# Reshaping a nanobody against a nicotinate-nucleotide adenylyltransferase

The target is a probable nicotinate-nucleotide adenylyltransferase from Fusobacteriaceae, an enzyme of NAD biosynthesis. The site spans several helices and loops and reaches down to the strands between them.

Target sequence: MERIGVYGGSFNPVHTGHVNIIKYVLENMKLDRLIVIPVGCPSHKDNLLLNGNKRIKLLEVACKDIDKVTISDIEIKNKGVSHTYDTLLNLKKKYKDAIFYEIIGEDSADYLHEWKDYEKMVKECKFVVLKRNGYAYRAEHENIIVLESPLYRYSSTEIRERLKKGLDITGMVPRKVHEIIIKEKLYR

Starting nanobody: EVQLVESGGGLVQAGGSLRLFCAASGFTSSSYITAWLRQAPGKRREWVAMIGARGYALYADSVKDRFTISRDNAKNTVSLQMNSLKPEDTAIYFCAAVDYNRIFSLDDFEHWGQGTQVTVSS

Predicted starting complex, target first:
């Protein structure tokens, strides 16, 4: 059976922390593939989320040299809000005979039981919880795997705030991503 | 559009209490985590407390047992009751929110308020 990781997020923009997580999970979970899925745009009028195609472009550039990564537009093509369970069902139709691993942070994991479809999802995939040192998260189901991860210090919110103020973001994003952000004046 | 508006900040003496409010509007999903963060002068923004749509609350160690976060779904407000205040609690307090039906990070909240000043005098 193919071991497929799923890593969702806004990636607004993708940063060095995201890239480090991608590499770390591919190695430590021995995945055959990691599907990176930027969320679609939920807002129609006050769009703070960079265009979906632009976020795909940045992700492709950020992950160019990383084997086994697939950048998917599955949620961007969806007109409605994409919940993680609905995306999982669509992925299961496309990748038959696979075990899916949903990659989530400890912040999200503390609220798994409040997710709309948690009871169904936990029976149909595994969750990989990225736990930072010093957090007391405890897995409540056999399909929840806790993986200790290195602390990273980057935030897309901080990057966007710095760009709006004309402040430097060197080292916060991959160099080629940085070049595109500056050239195309993204987040200004 | 999503808007978060903080209120209830002010000056209080050490040992006193203060209640902050975060009024939320414009959400297209009912599945949002609301958090309070704070930033003291010259310091990085730090997480204080979080609450899910169903009321599950989490606290930073530095405020545990002194602060209580709660929500009122009828008014679309989240409040932070701050008791036994110390001078080190002096900061701008921000309300922030994120959709929890997908992965999120405390450092990448989708929506932010403007902040409200809390000053604790000794």
């Amino acid at each position: 059976m193919e071991r497929i990781g799923v890593y969702g997020g806004s990636f607004n923009p993708v940063h060095t922390g995201h890239v480090n997580i991608i590499k770390y999970v591919l190695e430590n979970m021995k995945l055959d593939r990691l599907i990176v899925i930027p969320v679609g745009c939920p807002s129609h009028k006050d769009n703070l989320l960079l265009n979906g195609n632009k976020r795909i472009k940045l992700l492709e550039v950020a992950c160019k040299d990383i084997d086994k990564v697939t950048i998917s537009d599955i949620e961007i093509k969806n007109k409605g809000v994409s919940h993680t369970y609905d995306t999982l069902l669509n992925l299961k139709k496309k990748y038959k005979d696979a075990i899916f691993y949903e990659i989530i942070g400890e912040d999200s994991a503390d609220y798994l039981h409040e997710w709309k479809d948690y009871e169904k999802m936990v029976k149909e995939c595994k969750f990989v919880v990225l736990k930072r040192n010093g957090y007391a998260y405890r897995a409540e189901h056999e399909n929840i795997i806790v993986l200790e991860s290195p602390l990273y210090r980057y935030s897309s919110t901080e990057i966007r705030e710095r760009l709006k103020k004309g402040l430097d973001i060197t080292g916060m994003v991959p160099r080629k991503v940085h070049e595109i952000i500056i050239k195309e004046k993204l987040y200004r | 559009e999503v808007q978060l508006v903080e209120s209830g900040g002010g000056l209080v003496q050490a040992g006193g209490s203060l209640r902050l409010f975060c009024a939320a509007s414009g959400f297209t999903s009912s599945s949002y985590i609301t958090a309070w963060l704070r930033q003291a002068p010259g310091k990085r923004r730090e997480w204080v407390a979080m609450i899910g749509a169903r009321g599950y609350a989490l606290y930073a160690d530095s405020v545990k047992d002194r602060f209580t976060i709660s929500r009122d779904n009828a008014k679309n407000t989240v409040s932070l009751q701050m008791n036994s205040l110390k001078p080190e609690d002096t900061a701008i307090y921000f309300c922030a929110a994120v959709d929890y039906n997908r992965i999120f990070s405390l450092d990448d909240f989708e929506h932010w308020g403007q902040g409200t000043q809390v000053t604790v005098s000794s």

Every structure and outcome here comes from computational prediction, not measurement. Numbering is sequential along each chain and follows no antibody scheme.

At the start, the nanobody's CDR1 and CDR2 gather around target Y111 and its helical neighbours. CDR3 runs from target W115 and T84, past G8 and I104, to S155 and R160.

## Trial 1: Y56→I

With Y56→I, predicted binding is diminished. In CDR2, the tyrosine lies against target Y111 and H113, and its backbone hydrogen-bonds to Y111. The isoleucine variant cannot be placed reliably, so I can only infer that a purely aliphatic side chain suits this spot poorly.

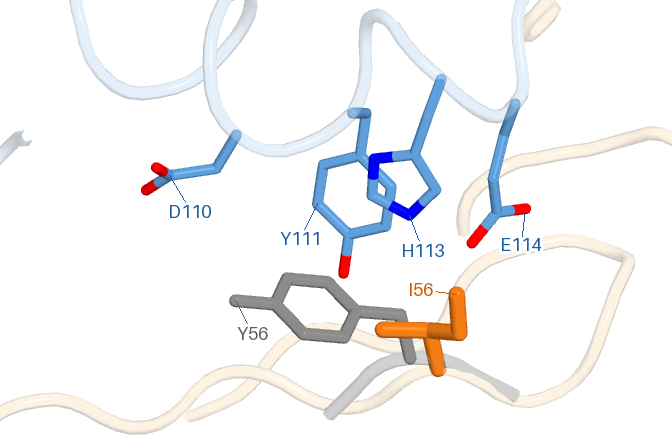
Y56→I, with the old side chain gray, the new one orange, and target D110, Y111, H113 and E114 blue. Only one of the repeated predictions is pictured each time, with dashes for its possible hydrogen bonds; the text counts only contacts that most of the models share.

## Trial 2: Y56→T + N101→D

The model's verdict on Y56→T + N101→D is essentially unaltered binding. Threonine keeps the packing and hydrogen-bonds to target H113 and E114. In CDR3, D101 trades a backbone pairing with target T84 for bonds to H83 and the K116 backbone, while framework R44 loses its salt bridge to target E158. Gains and losses may cancel, and the starting design stays.

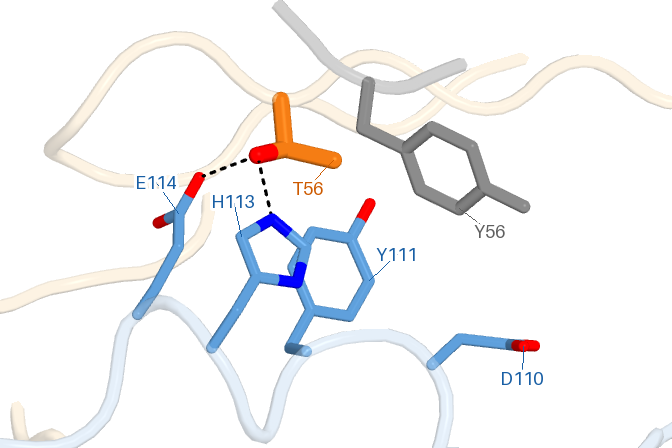
Y56→T beside target Y111, H113 and E114.

## Trial 3: R54→K + I103→R

For R54→K + I103→R, the model expects binding to rise. In CDR2, K54 rests on target E114 as the arginine did. In CDR3, I103 only packed against target G8 and I104, whereas R103 touches G8 and T84 and forms salt bridges with E75 and E102. Reaching those acids is an attractive explanation, but neither mutation is tested alone. Both are carried forward.

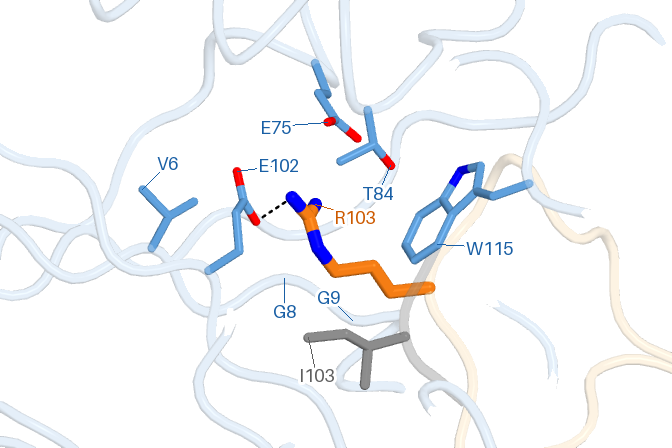
I103→R among target G8, E75, T84 and E102.

## Trial 4: D107→E

The D107→E variant's predicted binding parallels that of the best design so far. This CDR3 residue still touches target S155 but loses its backbone hydrogen bond there. The same charge on a longer arm seems to add nothing, so aspartate stays.

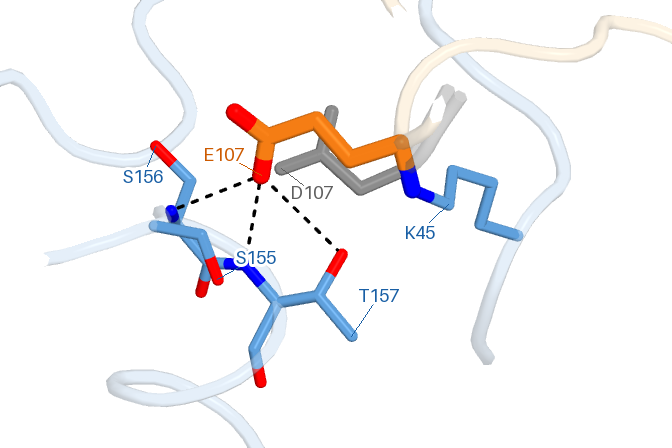
Binder D107→E near target S155, S156 and T157, with the old binder laid onto the new pose.

## Trial 5: G52→H + D108→G

In the G52→H + D108→G mutant, modelled binding is diminished. G52 in CDR2 only grazes target Y111 and E114, while D108 in CDR3 forms a salt bridge with target R160. The variant has no trustworthy pose. Histidine may crowd CDR2 and glycine cannot make the bridge, so either could be responsible.

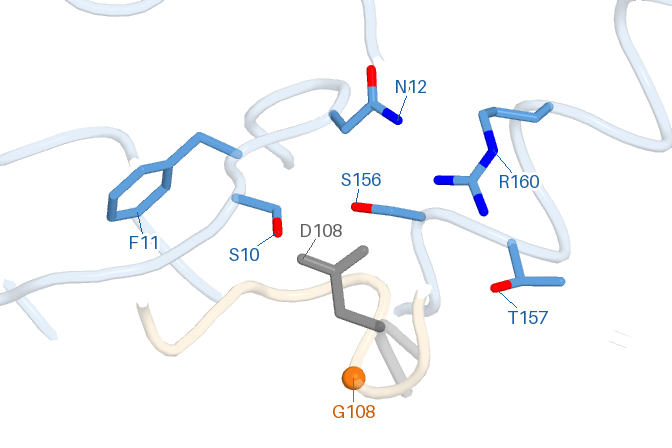
D108→G near target S10, T157 and R160, with the variant laid onto the earlier design's pose.

## Trial 6: Y56→I + Y100→D

The prediction for Y56→I + Y100→D is severely impaired binding. Y100 in CDR3 packs against target E114 and hydrogen-bonds to it. The new arrangement is uncertain, but aspartate could repel that glutamate, compounding a mutation at binder position 56 that was already unfavourable alone.

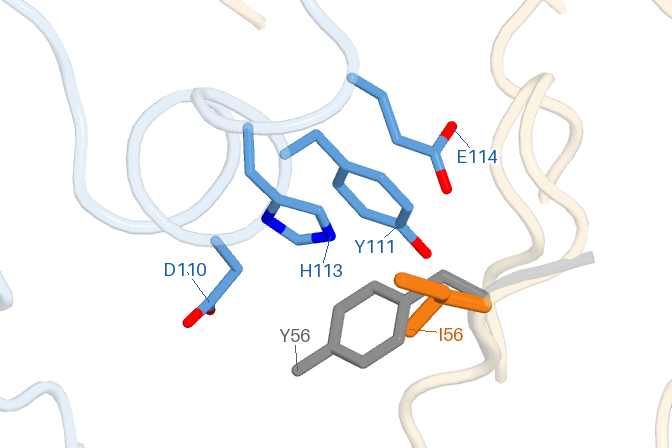
Y56→I near target Y111, H113 and E114, with the variant laid onto the earlier design's pose.

## Trial 7: Y56→H

For Y56→H, the model expects binding to hold. Histidine keeps the packing and backbone bond to target Y111 but gives up contact with H113. A smaller polar ring appears adequate, though it is not adopted.

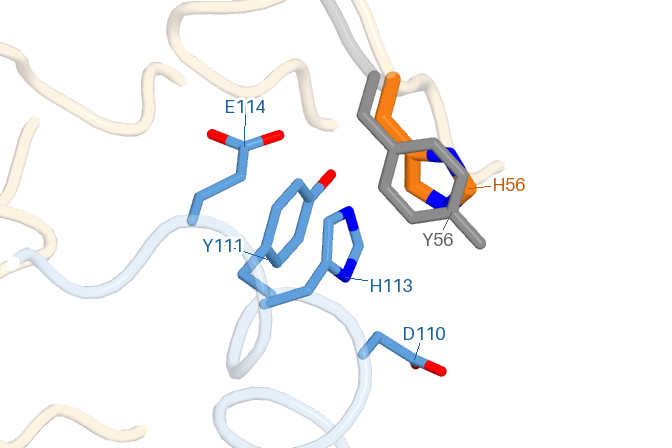
Y56→H beside target Y111, H113 and E114.

## Trial 8: Y100→R + D108→T

In predicted binding, the Y100→R + D108→T variant falls far below the best design so far. It removes both the tyrosine on target E114 and the acid paired with target R160, and no dependable pose emerges. Arginine might look a natural partner for E114, but target K116 is also close. I cannot separate the two effects.

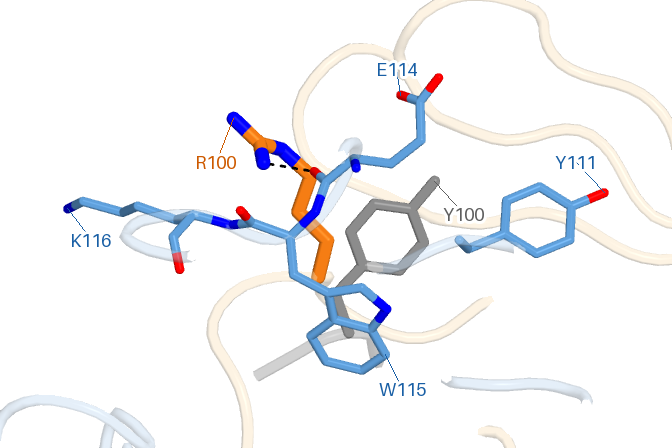
Y100→R among target Y111, E114, W115 and K116.

## Trial 9: Y100→N

With Y100→N, predicted binding is enhanced. Where tyrosine leaned on target E114, asparagine hydrogen-bonds to that residue's backbone, and its own backbone bonds to target W115. Binder K54 and Y56 also gain backbone bonds to E114, which suggests that the small neutral amide lets CDR2 settle around the glutamate. The mutation is kept.

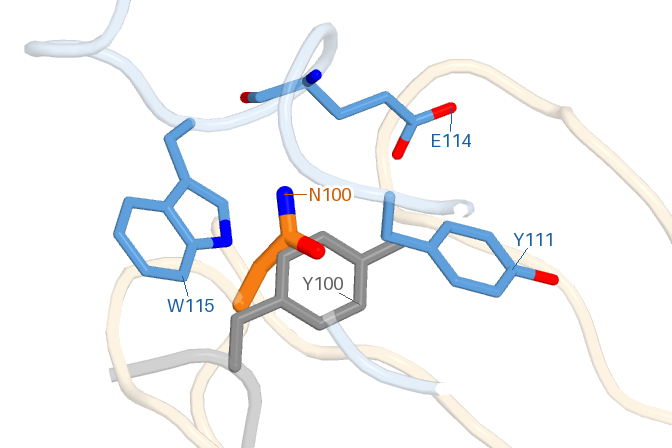
Y100→N beside target Y111, E114 and W115.

## Trial 10: N101→S + D107→L

The model reports impaired binding for N101→S + D107→L. Binder N101 engages target H83, T84 and K116, whereas serine merely brushes H83. Binder D107 contacts target S155 and T157, whereas leucine hardly reaches the target. The pose shifts, and binder F104 loses its backbone bond to target S108. One or both polar residues probably help hold CDR3 in register.

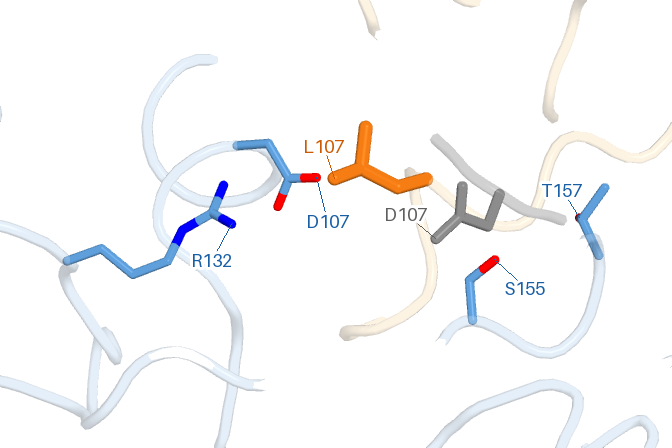
Binder D107→L near the target's own D107, R132, S155 and T157.

## Trial 11: V98→K + R103→P

For V98→K + R103→P, binding is expected to hold. CDR3 position 98 makes no lasting contact with either side chain. Proline gives up the salt bridges to target E75 and E102 and the bonds to T84, and sits against I104 and W115. Those bridges therefore look dispensable here, perhaps because nonpolar packing compensates. Neither mutation is kept.

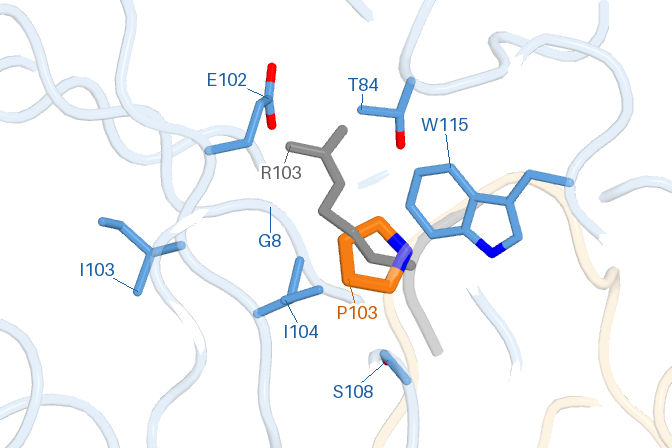
R103→P among target T84, E102, I104 and W115.

## Trial 12: I33→L

The I33→L variant outperforms the best design so far in predicted binding. This CDR1 residue packs against target Y111 before and after, while binder L106 loses its contact with target D107. Leucine may fit the ring better, but the contacts do not explain the gain. L33 is carried forward.

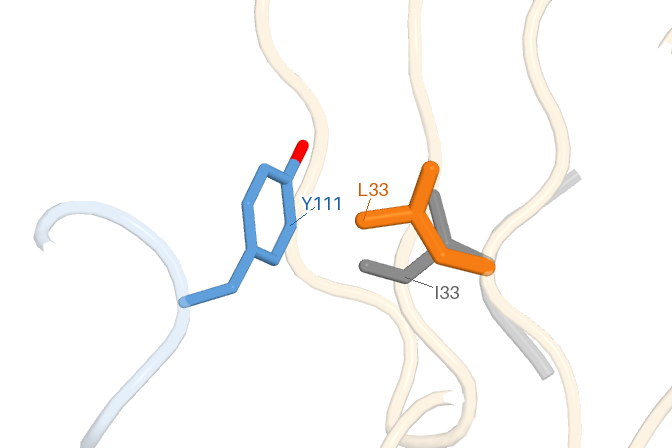
I33→L beside target Y111.

## Trial 13: Y56→M + N100→S

In the Y56→M + N100→S mutant, computed binding is greatly diminished. Methionine keeps the backbone bonds and most of the packing, losing that on target E114. Serine loses asparagine's bonds to target E114 and W115, and elsewhere CDR3 drops hydrogen bonds to target H83, T84 and S10. I suspect the serine, although methionine is never tested alone.

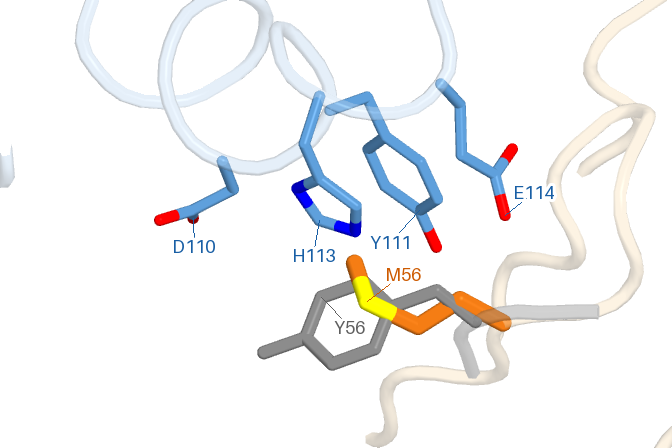
Y56→M beside target Y111, H113 and E114.

## Trial 14: Y56→T

The prediction for Y56→T is essentially unaltered binding, so tyrosine stays. Threonine keeps the backbone bonds to target Y111 and E114, and exchanges packing on E114 for hydrogen bonds to it and H113. Since threonine is β-branched like isoleucine, the loss in trial 1 more likely reflects polarity or fit than branching alone.

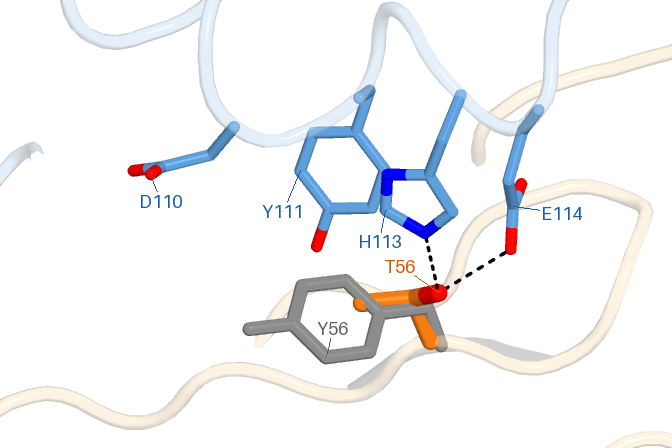
Y56→T with target D110, Y111, H113 and E114.

## Trial 15: L58→K + E110→D

For L58→K + E110→D, the model expects binding to rise. In CDR2, lysine preserves leucine's packing against target D110 and Y111, and its amine adds a salt bridge to that aspartate and a hydrogen bond to target Y135. The binder's own position 110, in CDR3, stays peripheral, grazing target V81 before and D46 after. Lysine is the likelier contributor, though it is not isolated. Both mutations are kept.

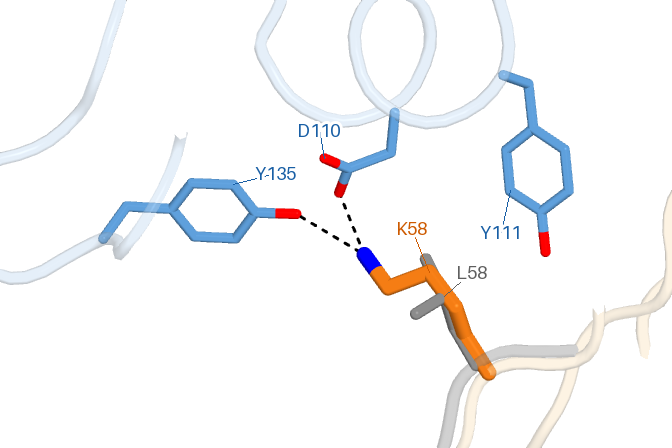
L58→K beside target D110, Y111 and Y135.

## I33→L + R54→K + L58→K + Y100→N + I103→R + E110→D

The best design overall combines the mutations of trials 3, 9, 12 and 15, and its predicted binding is far better than the starting nanobody's, with a confidently modelled interface.

Final nanobody: EVQLVESGGGLVQAGGSLRLFCAASGFTSSSYLTAWLRQAPGKRREWVAMIGAKGYAKYADSVKDRFTISRDNAKNTVSLQMNSLKPEDTAIYFCAAVDNNRRFSLDDFDHWGQGTQVTVSS

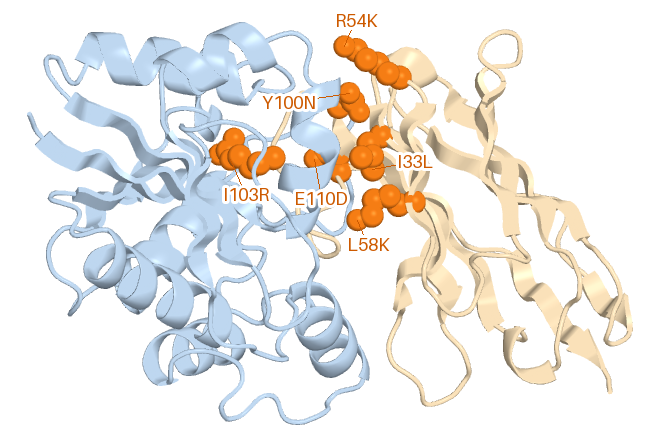
The final complex, with the target pale blue, the binder pale orange and the side chains that differ from the start as orange spheres.

## What this target wants

Around target Y111, the predictions favour nonpolar packing with a polar rim. Binder L33 and M50 lie against the ring, while K58 packs alongside and pairs with target D110. Binder position 56 accepts tyrosine, histidine or threonine, all capable of hydrogen bonding, but fares worse with isoleucine.

In CDR3, they favour neutral amides at 100 and 101, which bond to the target backbone at E114 and K116. Arginine at binder 103 reaches target E75 and E102, although proline is tolerated alongside V98→K. Binder 107, beside target S155, accepts either acid.

The changes to avoid, with the caveat that each is seen only in a pair, are charged residues or serine at binder 100, serine at 101, leucine at 107, histidine at 52, methionine at 56 and removal of the aspartate at 108.